Biochemist: A tryptophan stands out on this target, among helices bearing phenylalanines, histidines and glutamates. The protein is RNA polymerase subunit sigma-70 from Flavobacterium, possibly just one domain, and its partner is a minibinder.

Target: MKTQKLYDEQELLRRLKSGDHNAFEKIFHRYKSKMAQNAVRVLRSSALSQDLVQELFIRLWEQRSKIDTDKTLGAYLYKIASNLAHDYFRKAGRDQKLREQLLAISPVTYDPIEKVIYNKEDKLLLDKALSMLPEQQRAVFTLCKVEERSYQEVAELLNISIGTVNNHLTRANRSLRALLQKAQSPAPLLAALLLQGIL

Starting binder: MKEVIKELRRLLEYFKSVKESGNVESFSGMTDFYLMLIERLVFKSDPEGKKIMKEIKKEIDGASPEKILEIFIKALEAALEILEKKQ

Backbone model:
């Protein structure tokens, strides 16, 4: 159940902060496949995705002493992944080999991606996709993913069970992924949402 | 300098505990990660780390998880011995 998983993750995070390799291995195995799948969707390369995932966990380990244990583990993982994805795209503008690998999955050459990820069109697309969700799903998604409230806080705010929060979030994520994949015009938006752990 | 030595000792102690437990399943899924972590630590502290990493990569090719764990333990012990002499 997700509530038990959240309590377990906070304990793992505290142990990780203190340098506990056993806790680190549990985190690695819990998130490796999910992060790899998300990275493939962003980088469109299995090799680059494997590199990103390995570097992500190295950085998680190296920066463990600075972890704020009041934040979720997912927030840290996706923040590191986002920074790494930015580095990969920035290097593509300066590194011929990396650029060629990225271009092999995109037929059109674009300028560095920060303009696409941060423009008003991406925000409008996200807002439009959110408006297409049923009201409760949109409310749960916004409180959990945009305002970063805990499942317990959201359950209390909306006067529903934690299980219902989880069900709404699962359905919202599925619907948003389908809507954004169909649009696909801003692959960087879908990538940013996946890397930030919004989806 | 002393932070790298602490990190290598922590990792070595952990690998020894895994070996003592006899349960290498979790470790076996992370050998590529640990290889990268060891490489990062030894290159950060010692230019001769390339020799250590070259031998590790040669020896682990095709090896069982238990053998890889032993190879990592020996490599970390060698790296620590070198670094402690340079203090």

Structural biologist: That is the target's Trp61. All structures and binding changes here are computed predictions, not measurements. Each round edits the reference, the best binder so far, and contact partners named for a binder residue belong to the target.

Biochemist: Binder Met30, in a loop, rests against Phe24, Glu25, Phe28 and His29. How would affinity compare with only Met30→Ser?

Structural biologist: It is predicted to be far lower, with no reliable placement on the target. Serine is probably too short and polar to cover those aromatic rings.

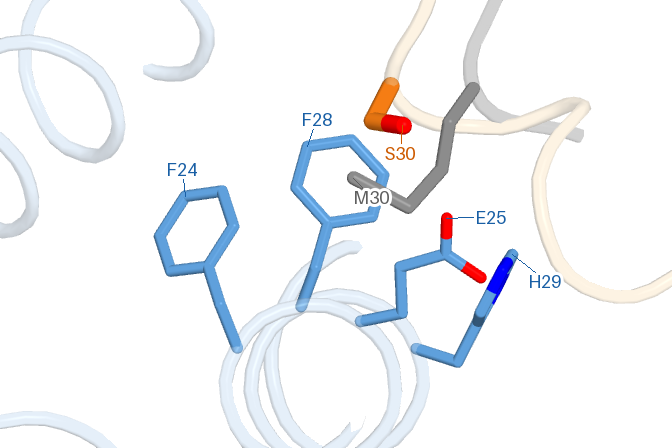
Met30→Ser overlaid on the reference pose near target Phe24, Glu25, Phe28 and His29, with the old side chain gray, the new orange and target residues blue. Only one of the repeated predictions is pictured each time, with dashes for its possible hydrogen bonds; a bond that most other predictions lack is treated as absent in the text.

Biochemist: Next come Glu7→Trp, Leu11→His and Met30→Phe. In the first helix, Glu7 hydrogen-bonds to Trp61 and salt-bridges Arg64, while Leu11 touches His21. True or false: binding changes little?

Structural biologist: False; predicted binding deteriorates sharply, and the pose is uncertain. Tryptophan cannot keep the salt bridge, but no edit can be blamed individually.

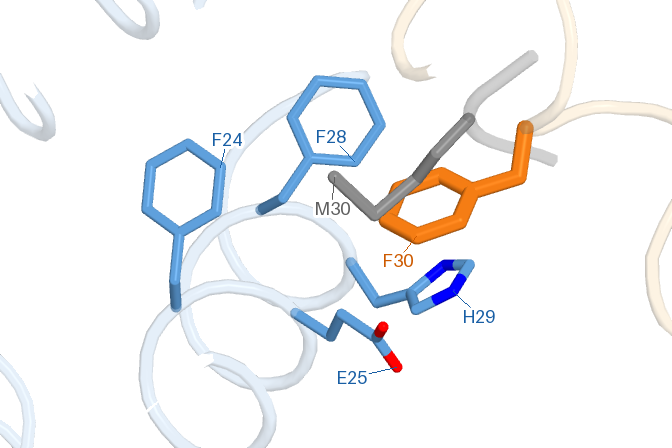
Met30→Phe near target Phe24, Glu25, Phe28 and His29.

Biochemist: Loop residue Ser26 hydrogen-bonds to Glu25 and His29. In which direction does Ser26→Asp push binding?

Structural biologist: Steeply downward, in the prediction. Aspartate keeps a backbone hydrogen bond to His29 but brings negative charge beside the target's Glu25, so repulsion is the likely cause.

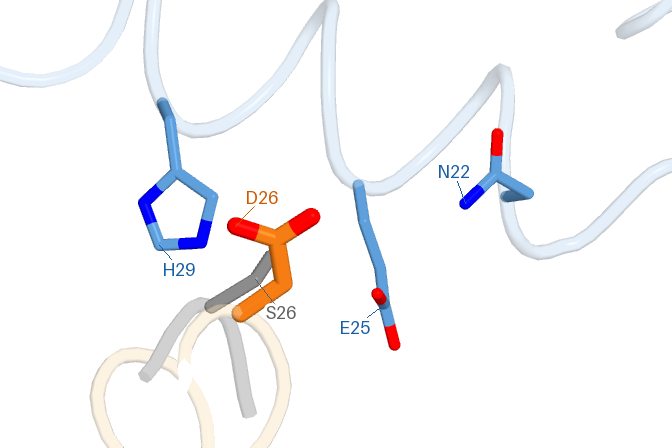
Ser26→Asp near target Asn22, Glu25 and His29.

Biochemist: First-helix Tyr14 lies against His21 and Asn22 and hydrogen-bonds to Glu25; second-helix Met36 contacts Gln54 and Ile58. Which way does binding move with Tyr14→His, Met30→Ser and Met36→Gly?

Structural biologist: The modelled binding falls heavily, without a dependable pose. Met30→Ser did that alone, so we learn little about its companions.

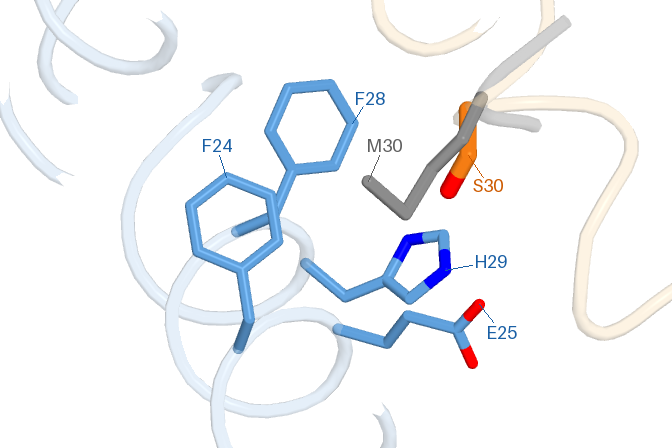
Met30→Ser beside target Phe24, Glu25, Phe28 and His29.

Biochemist: First-helix Arg10 hydrogen-bonds to Ser18's backbone, touches Gly19 and His21, and sits near the like-charged Arg64. How does Arg10→Tyr compare?

Structural biologist: Expected affinity is lower. Tyrosine reaches Trp61 and hydrogen-bonds to Gly19's backbone, but binder Leu11 loses His21 and Tyr14 loses Asn22. The ring may unsettle its neighbours.

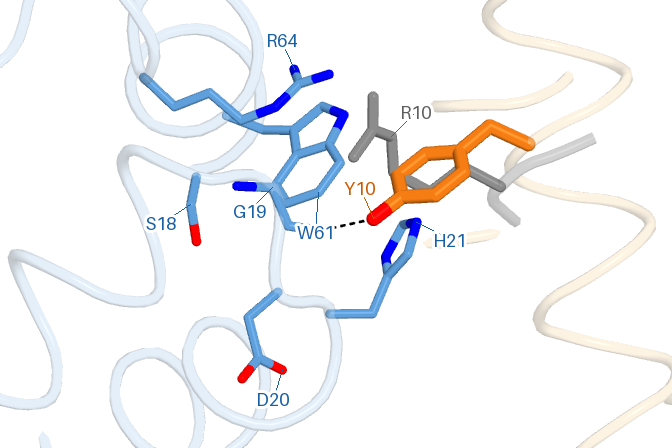
Arg10→Tyr near target Ser18, Gly19, His21, Trp61 and Arg64.

Biochemist: In the second helix, Phe33 nestles against Phe24, Phe28, Phe57 and Ile58, and Arg40 salt-bridges Glu55 and Glu62. Is it true that Ser26→Arg, Phe33→Ile and Arg40→Leu together change little?

Structural biologist: No; computed binding is much worse, with no trustworthy pose. Losing aromatic packing, salt bridges or serine's hydrogen bonds could each contribute.

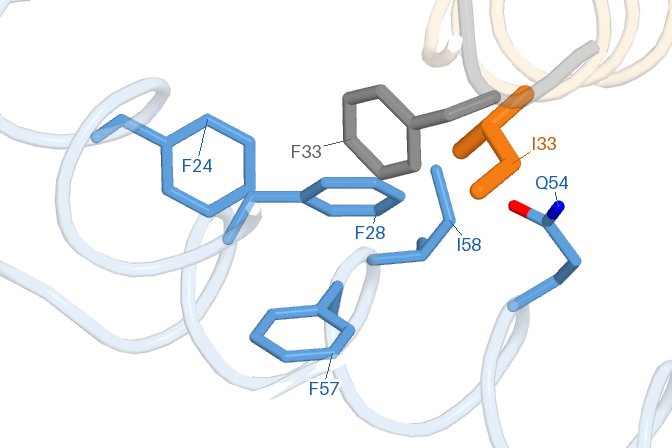
Phe33→Ile overlaid on the reference pose near target Phe24, Phe28, Phe57 and Ile58.

Biochemist: Where does Tyr14→His alone push binding, given tyrosine's contacts with His21, Asn22 and Glu25?

Structural biologist: Upward, by prediction, so His14 enters the reference. It still touches His21 and Asn22 and hydrogen-bonds to Glu25, though it no longer packs against that glutamate. The smaller polar ring may fit more comfortably, but the contacts don't explain the gain.

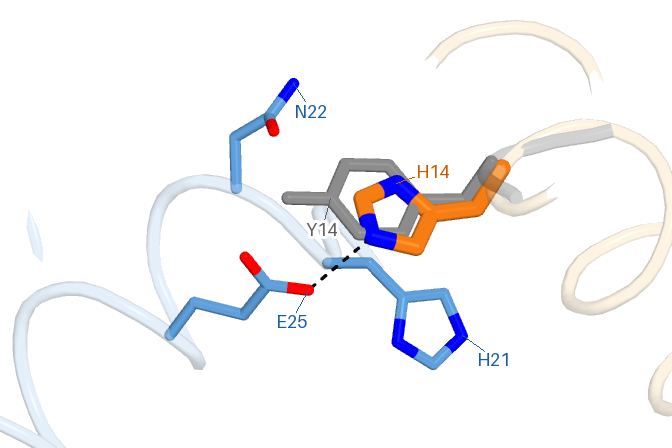
Tyr14→His near target His21, Asn22 and Glu25.

Biochemist: In this reference, Glu7 pairs with Arg64, second-helix Tyr34 hydrogen-bonds to Glu25, and Arg40 adds Ile58 to its glutamate partners. Which way with Glu7→Val, Tyr34→Ser and Arg40→Lys?

Structural biologist: Predicted binding drops a long way, and the placement is unreliable. Valine lacks the charge and serine the reach of the originals, though their effects cannot be separated from lysine's.

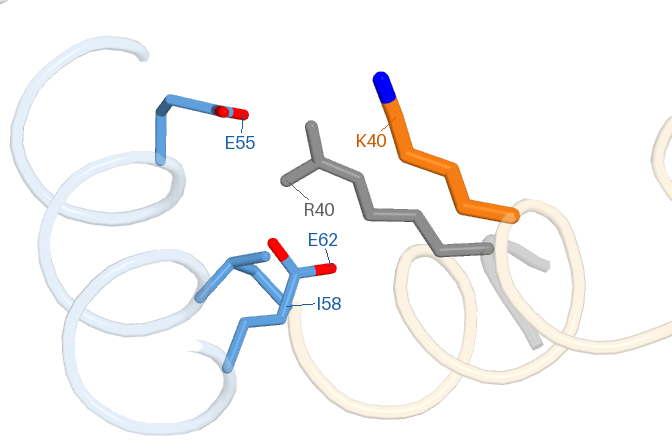
Arg40→Lys overlaid on the reference pose near target Glu55, Ile58 and Glu62.

Biochemist: Imagine only Arg40→Phe, at that position between Glu55, Ile58 and Glu62. How would affinity compare?

Structural biologist: It is computed to be much lower, with no convincing pose. A ring might suit the target's Ile58, but it cannot pair with the glutamates, which probably matters more.

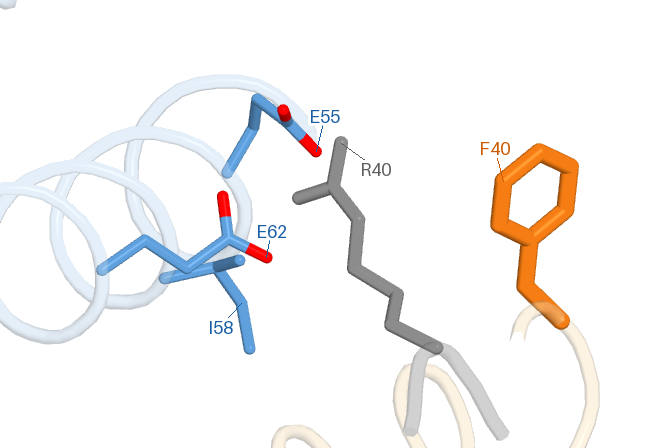
Arg40→Phe overlaid on the reference pose near target Glu55, Ile58 and Glu62.

Biochemist: Second-helix Leu37 now leans on Trp61. True or false: Glu7→Arg, Leu37→His and Arg40→Lys leave binding much the same?

Structural biologist: False; the prediction worsens greatly. Binder Arg7 has no bridge to Arg64 and only grazes Glu62, His37 merely brushes Ile58 and Trp61, and Lys40 pairs with Glu55 but not Glu62. Binder Arg10 also loses its packing, so the damage may be shared.

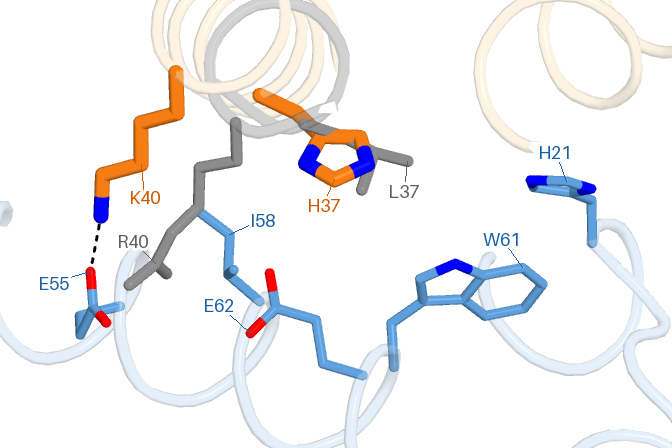
Arg40→Lys and Leu37→His near target Glu55, Ile58, Trp61 and Glu62.

Biochemist: In which direction does Glu7→Met, replacing Arg64's partner, push binding?

Structural biologist: Strongly downward in the model, leaving the pose in doubt. Methionine is similarly long but neutral, which suggests that the charge matters.

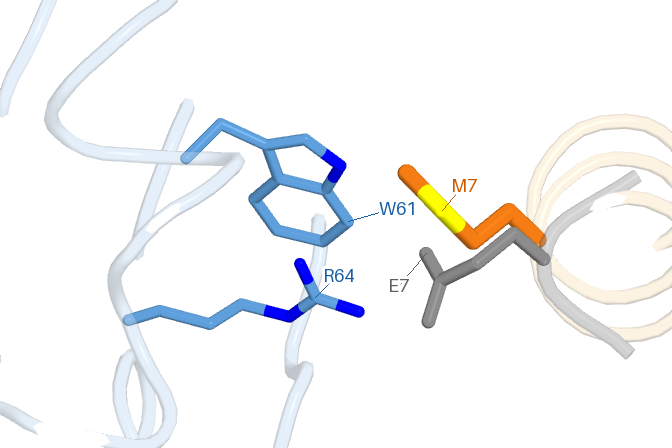
Glu7→Met near target Trp61 and Arg64.

Biochemist: Glu7 and Arg40 make salt bridges, and Met30 covers Phe24 and Phe28. Where does binding move with Glu7→Lys, Met30→Tyr and Arg40→Asn?

Structural biologist: Far down, as predicted, without a credible placement. Lysine could repel the target's Arg64 and asparagine cannot form salt bridges, so tyrosine's own effect is unknown.

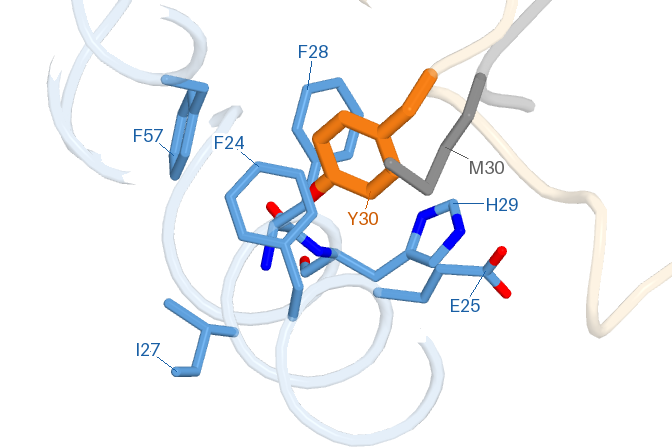
Met30→Tyr overlaid on the reference pose near target Phe24, Glu25, Phe28 and His29.

Biochemist: Leu11 touches His21, while fourth-helix Lys67 and Ala75 have no steady target contact. How does affinity compare after Leu11→Met, Lys67→Arg and Ala75→Gly?

Structural biologist: It is predicted to be higher, and all three join the reference. Met11 keeps His21, and the other two still lack steady contacts. Binder His14 and Ser26 now pack against Glu25, and Ser28 gains a backbone hydrogen bond to His29, while Ser26 loses a hydrogen bond there and Arg10 loses Trp61. The interface may settle differently, but no single edit earns the credit.

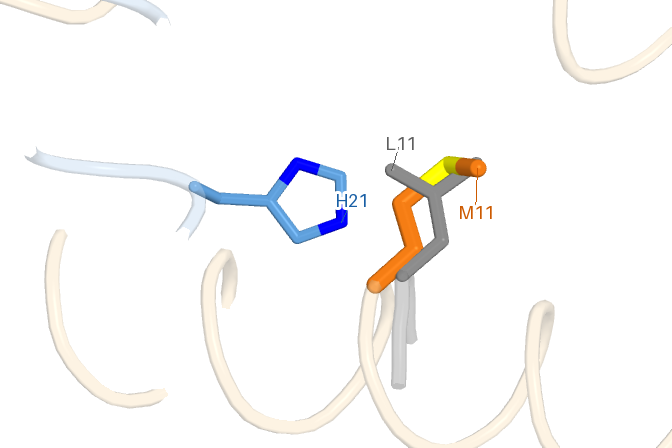
Leu11→Met beside target His21.

Biochemist: Arg10 touches Gly19 and His21, Met30 holds its aromatic patch, and third-helix Ile60 has no steady contact. True or false: Arg10→Ser, Met30→Ser and Ile60→Val matter little?

Structural biologist: False; modelled binding deteriorates. Ser10 hydrogen-bonds to His21 and Ser30 to His29, so serine at 30 can support a pose in this setting. Those bonds, and new packing by binder Phe33, apparently don't repay what the longer side chains provided.

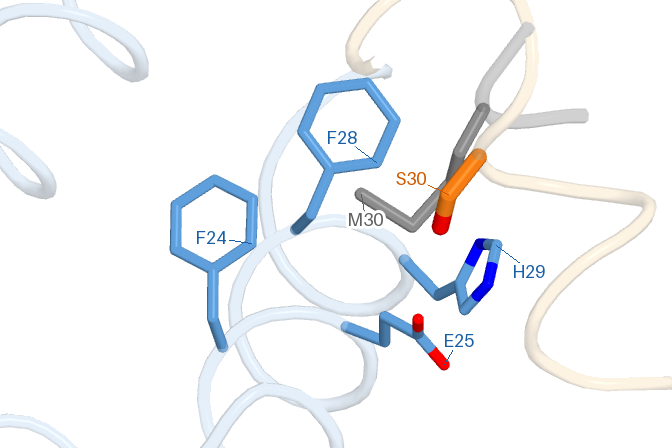
Met30→Ser among target Phe24, Glu25, Phe28 and His29.

Biochemist: Glu7 pairs with Arg64, Phe33 contacts Phe24, Phe57 and Ile58, and Met36 meets Gln54 and Ile58. Where do Glu7→Phe, Phe33→Leu and Met36→Gln push binding?

Structural biologist: Sharply downward, by prediction. Leu33 and Gln36 keep the old partners, with leucine adding Phe28, while Phe7 lies against His21 and Trp61. The missing salt bridge is a plausible cause, though it isn't isolated here.

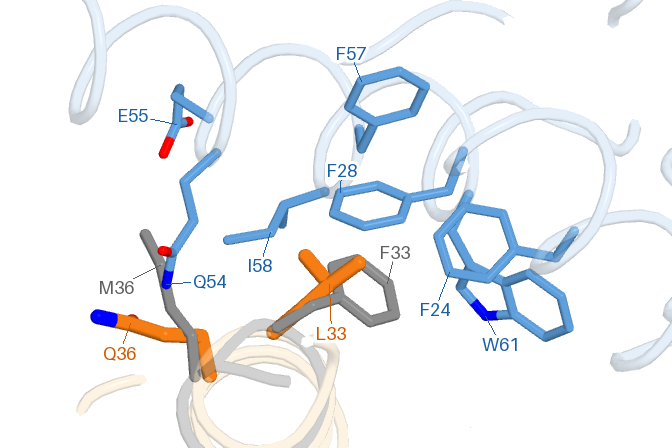
Phe33→Leu and Met36→Gln near target Phe24, Phe28, Gln54, Phe57 and Ile58.

Biochemist: Which way does binding move with just Glu7→His, opposite Arg64?

Structural biologist: Computed binding falls steeply. Histidine hydrogen-bonds to Arg64, but that seems a poor substitute for a charge pair. Binder Arg10 also loses His21.

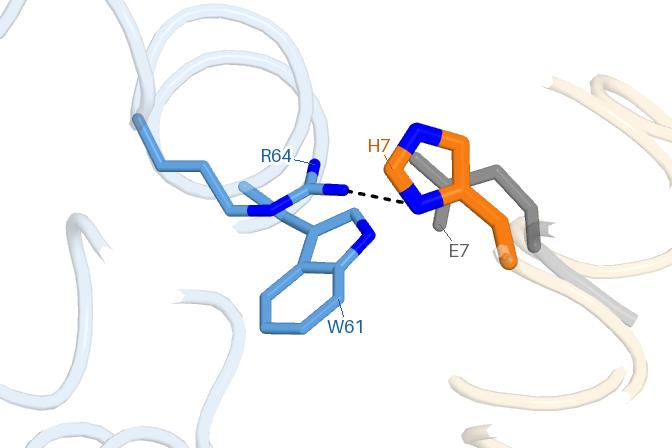
Glu7→His near target Trp61 and Arg64.

Biochemist: And how would affinity compare with Glu7→Ile at the same salt bridge?

Structural biologist: It is expected to be far lower, with no settled pose. A branched hydrocarbon offers the target's arginine no charge, consistent with the other replacements.

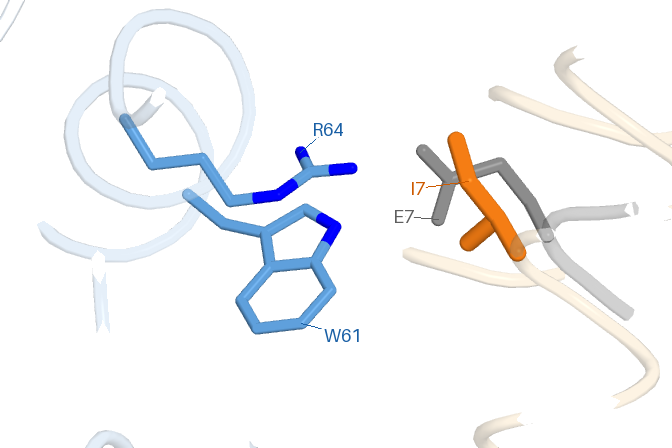
Glu7→Ile near target Trp61 and Arg64.

Biochemist: Arg10 sits against Gly19 and His21, His14 against His21, Asn22 and Glu25, and Met36 against Gln54 and Ile58. True or false: Arg10→Glu, His14→Asn and Met36→Thr change little?

Structural biologist: False; predicted binding is much poorer. Glu10 scarcely reaches His21, Asn14 keeps the Glu25 hydrogen bond but loses Asn22, and Thr36 hydrogen-bonds to Gln54 while still touching Ile58. The shorter side chains may collectively cover too little surface.

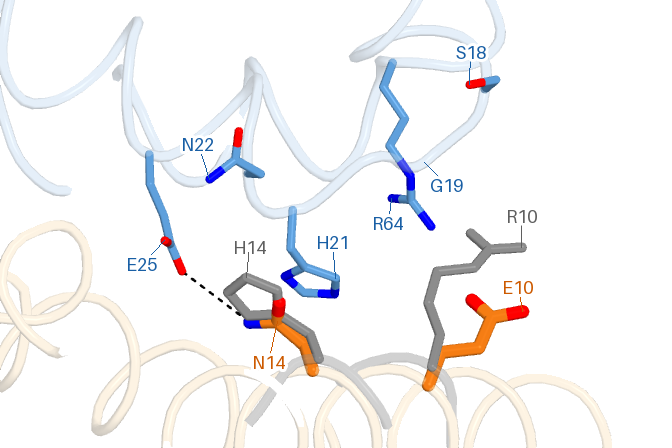
His14→Asn and Arg10→Glu near target Gly19, His21, Asn22 and Glu25.

Biochemist: Which design comes out best overall?

Structural biologist: The one carrying Tyr14→His, Leu11→Met, Lys67→Arg and Ala75→Gly. It is predicted to bind better than the start, and its interface is modelled with confidence.

Final binder: MKEVIKELRRMLEHFKSVKESGNVESFSGMTDFYLMLIERLVFKSDPEGKKIMKEIKKEIDGASPERILEIFIKGLEAALEILEKKQ

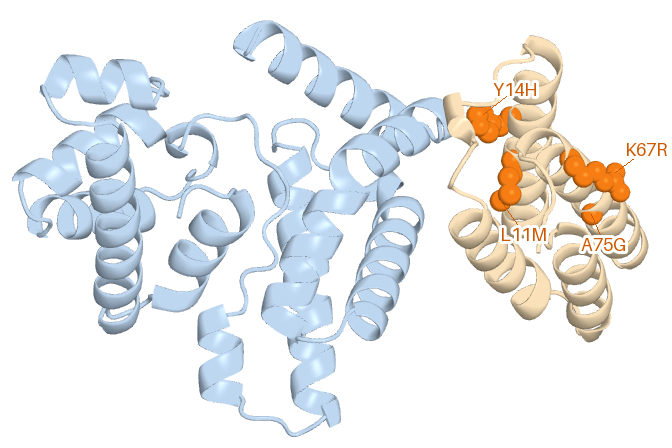
The final complex, with the target pale blue, the binder pale orange and the changed side chains as orange spheres.

Biochemist: So what does this target want?

Structural biologist: The predictions favor a hydrophobic centre flanked by complementary charges. Binder Met30, Phe33, Met36 and Leu37 cover the target's Phe24, Phe28, Phe57, Ile58 and Trp61, though of these only Met30 was edited alone. On the flanks, they favor glutamate at binder position 7 facing Arg64, and arginine at 40 spanning Glu55 and Glu62.

Around the target's His21 and Glu25, they prefer histidine over tyrosine at binder position 14, arginine at 10 and small, neutral serine at 26. Binder Tyr34 adds hydrogen bonds there and Met11 adds packing, although neither was isolated. They argue against putting an acid at 26, shrinking Met30 to serine, or trading either flanking charge for a neutral side chain.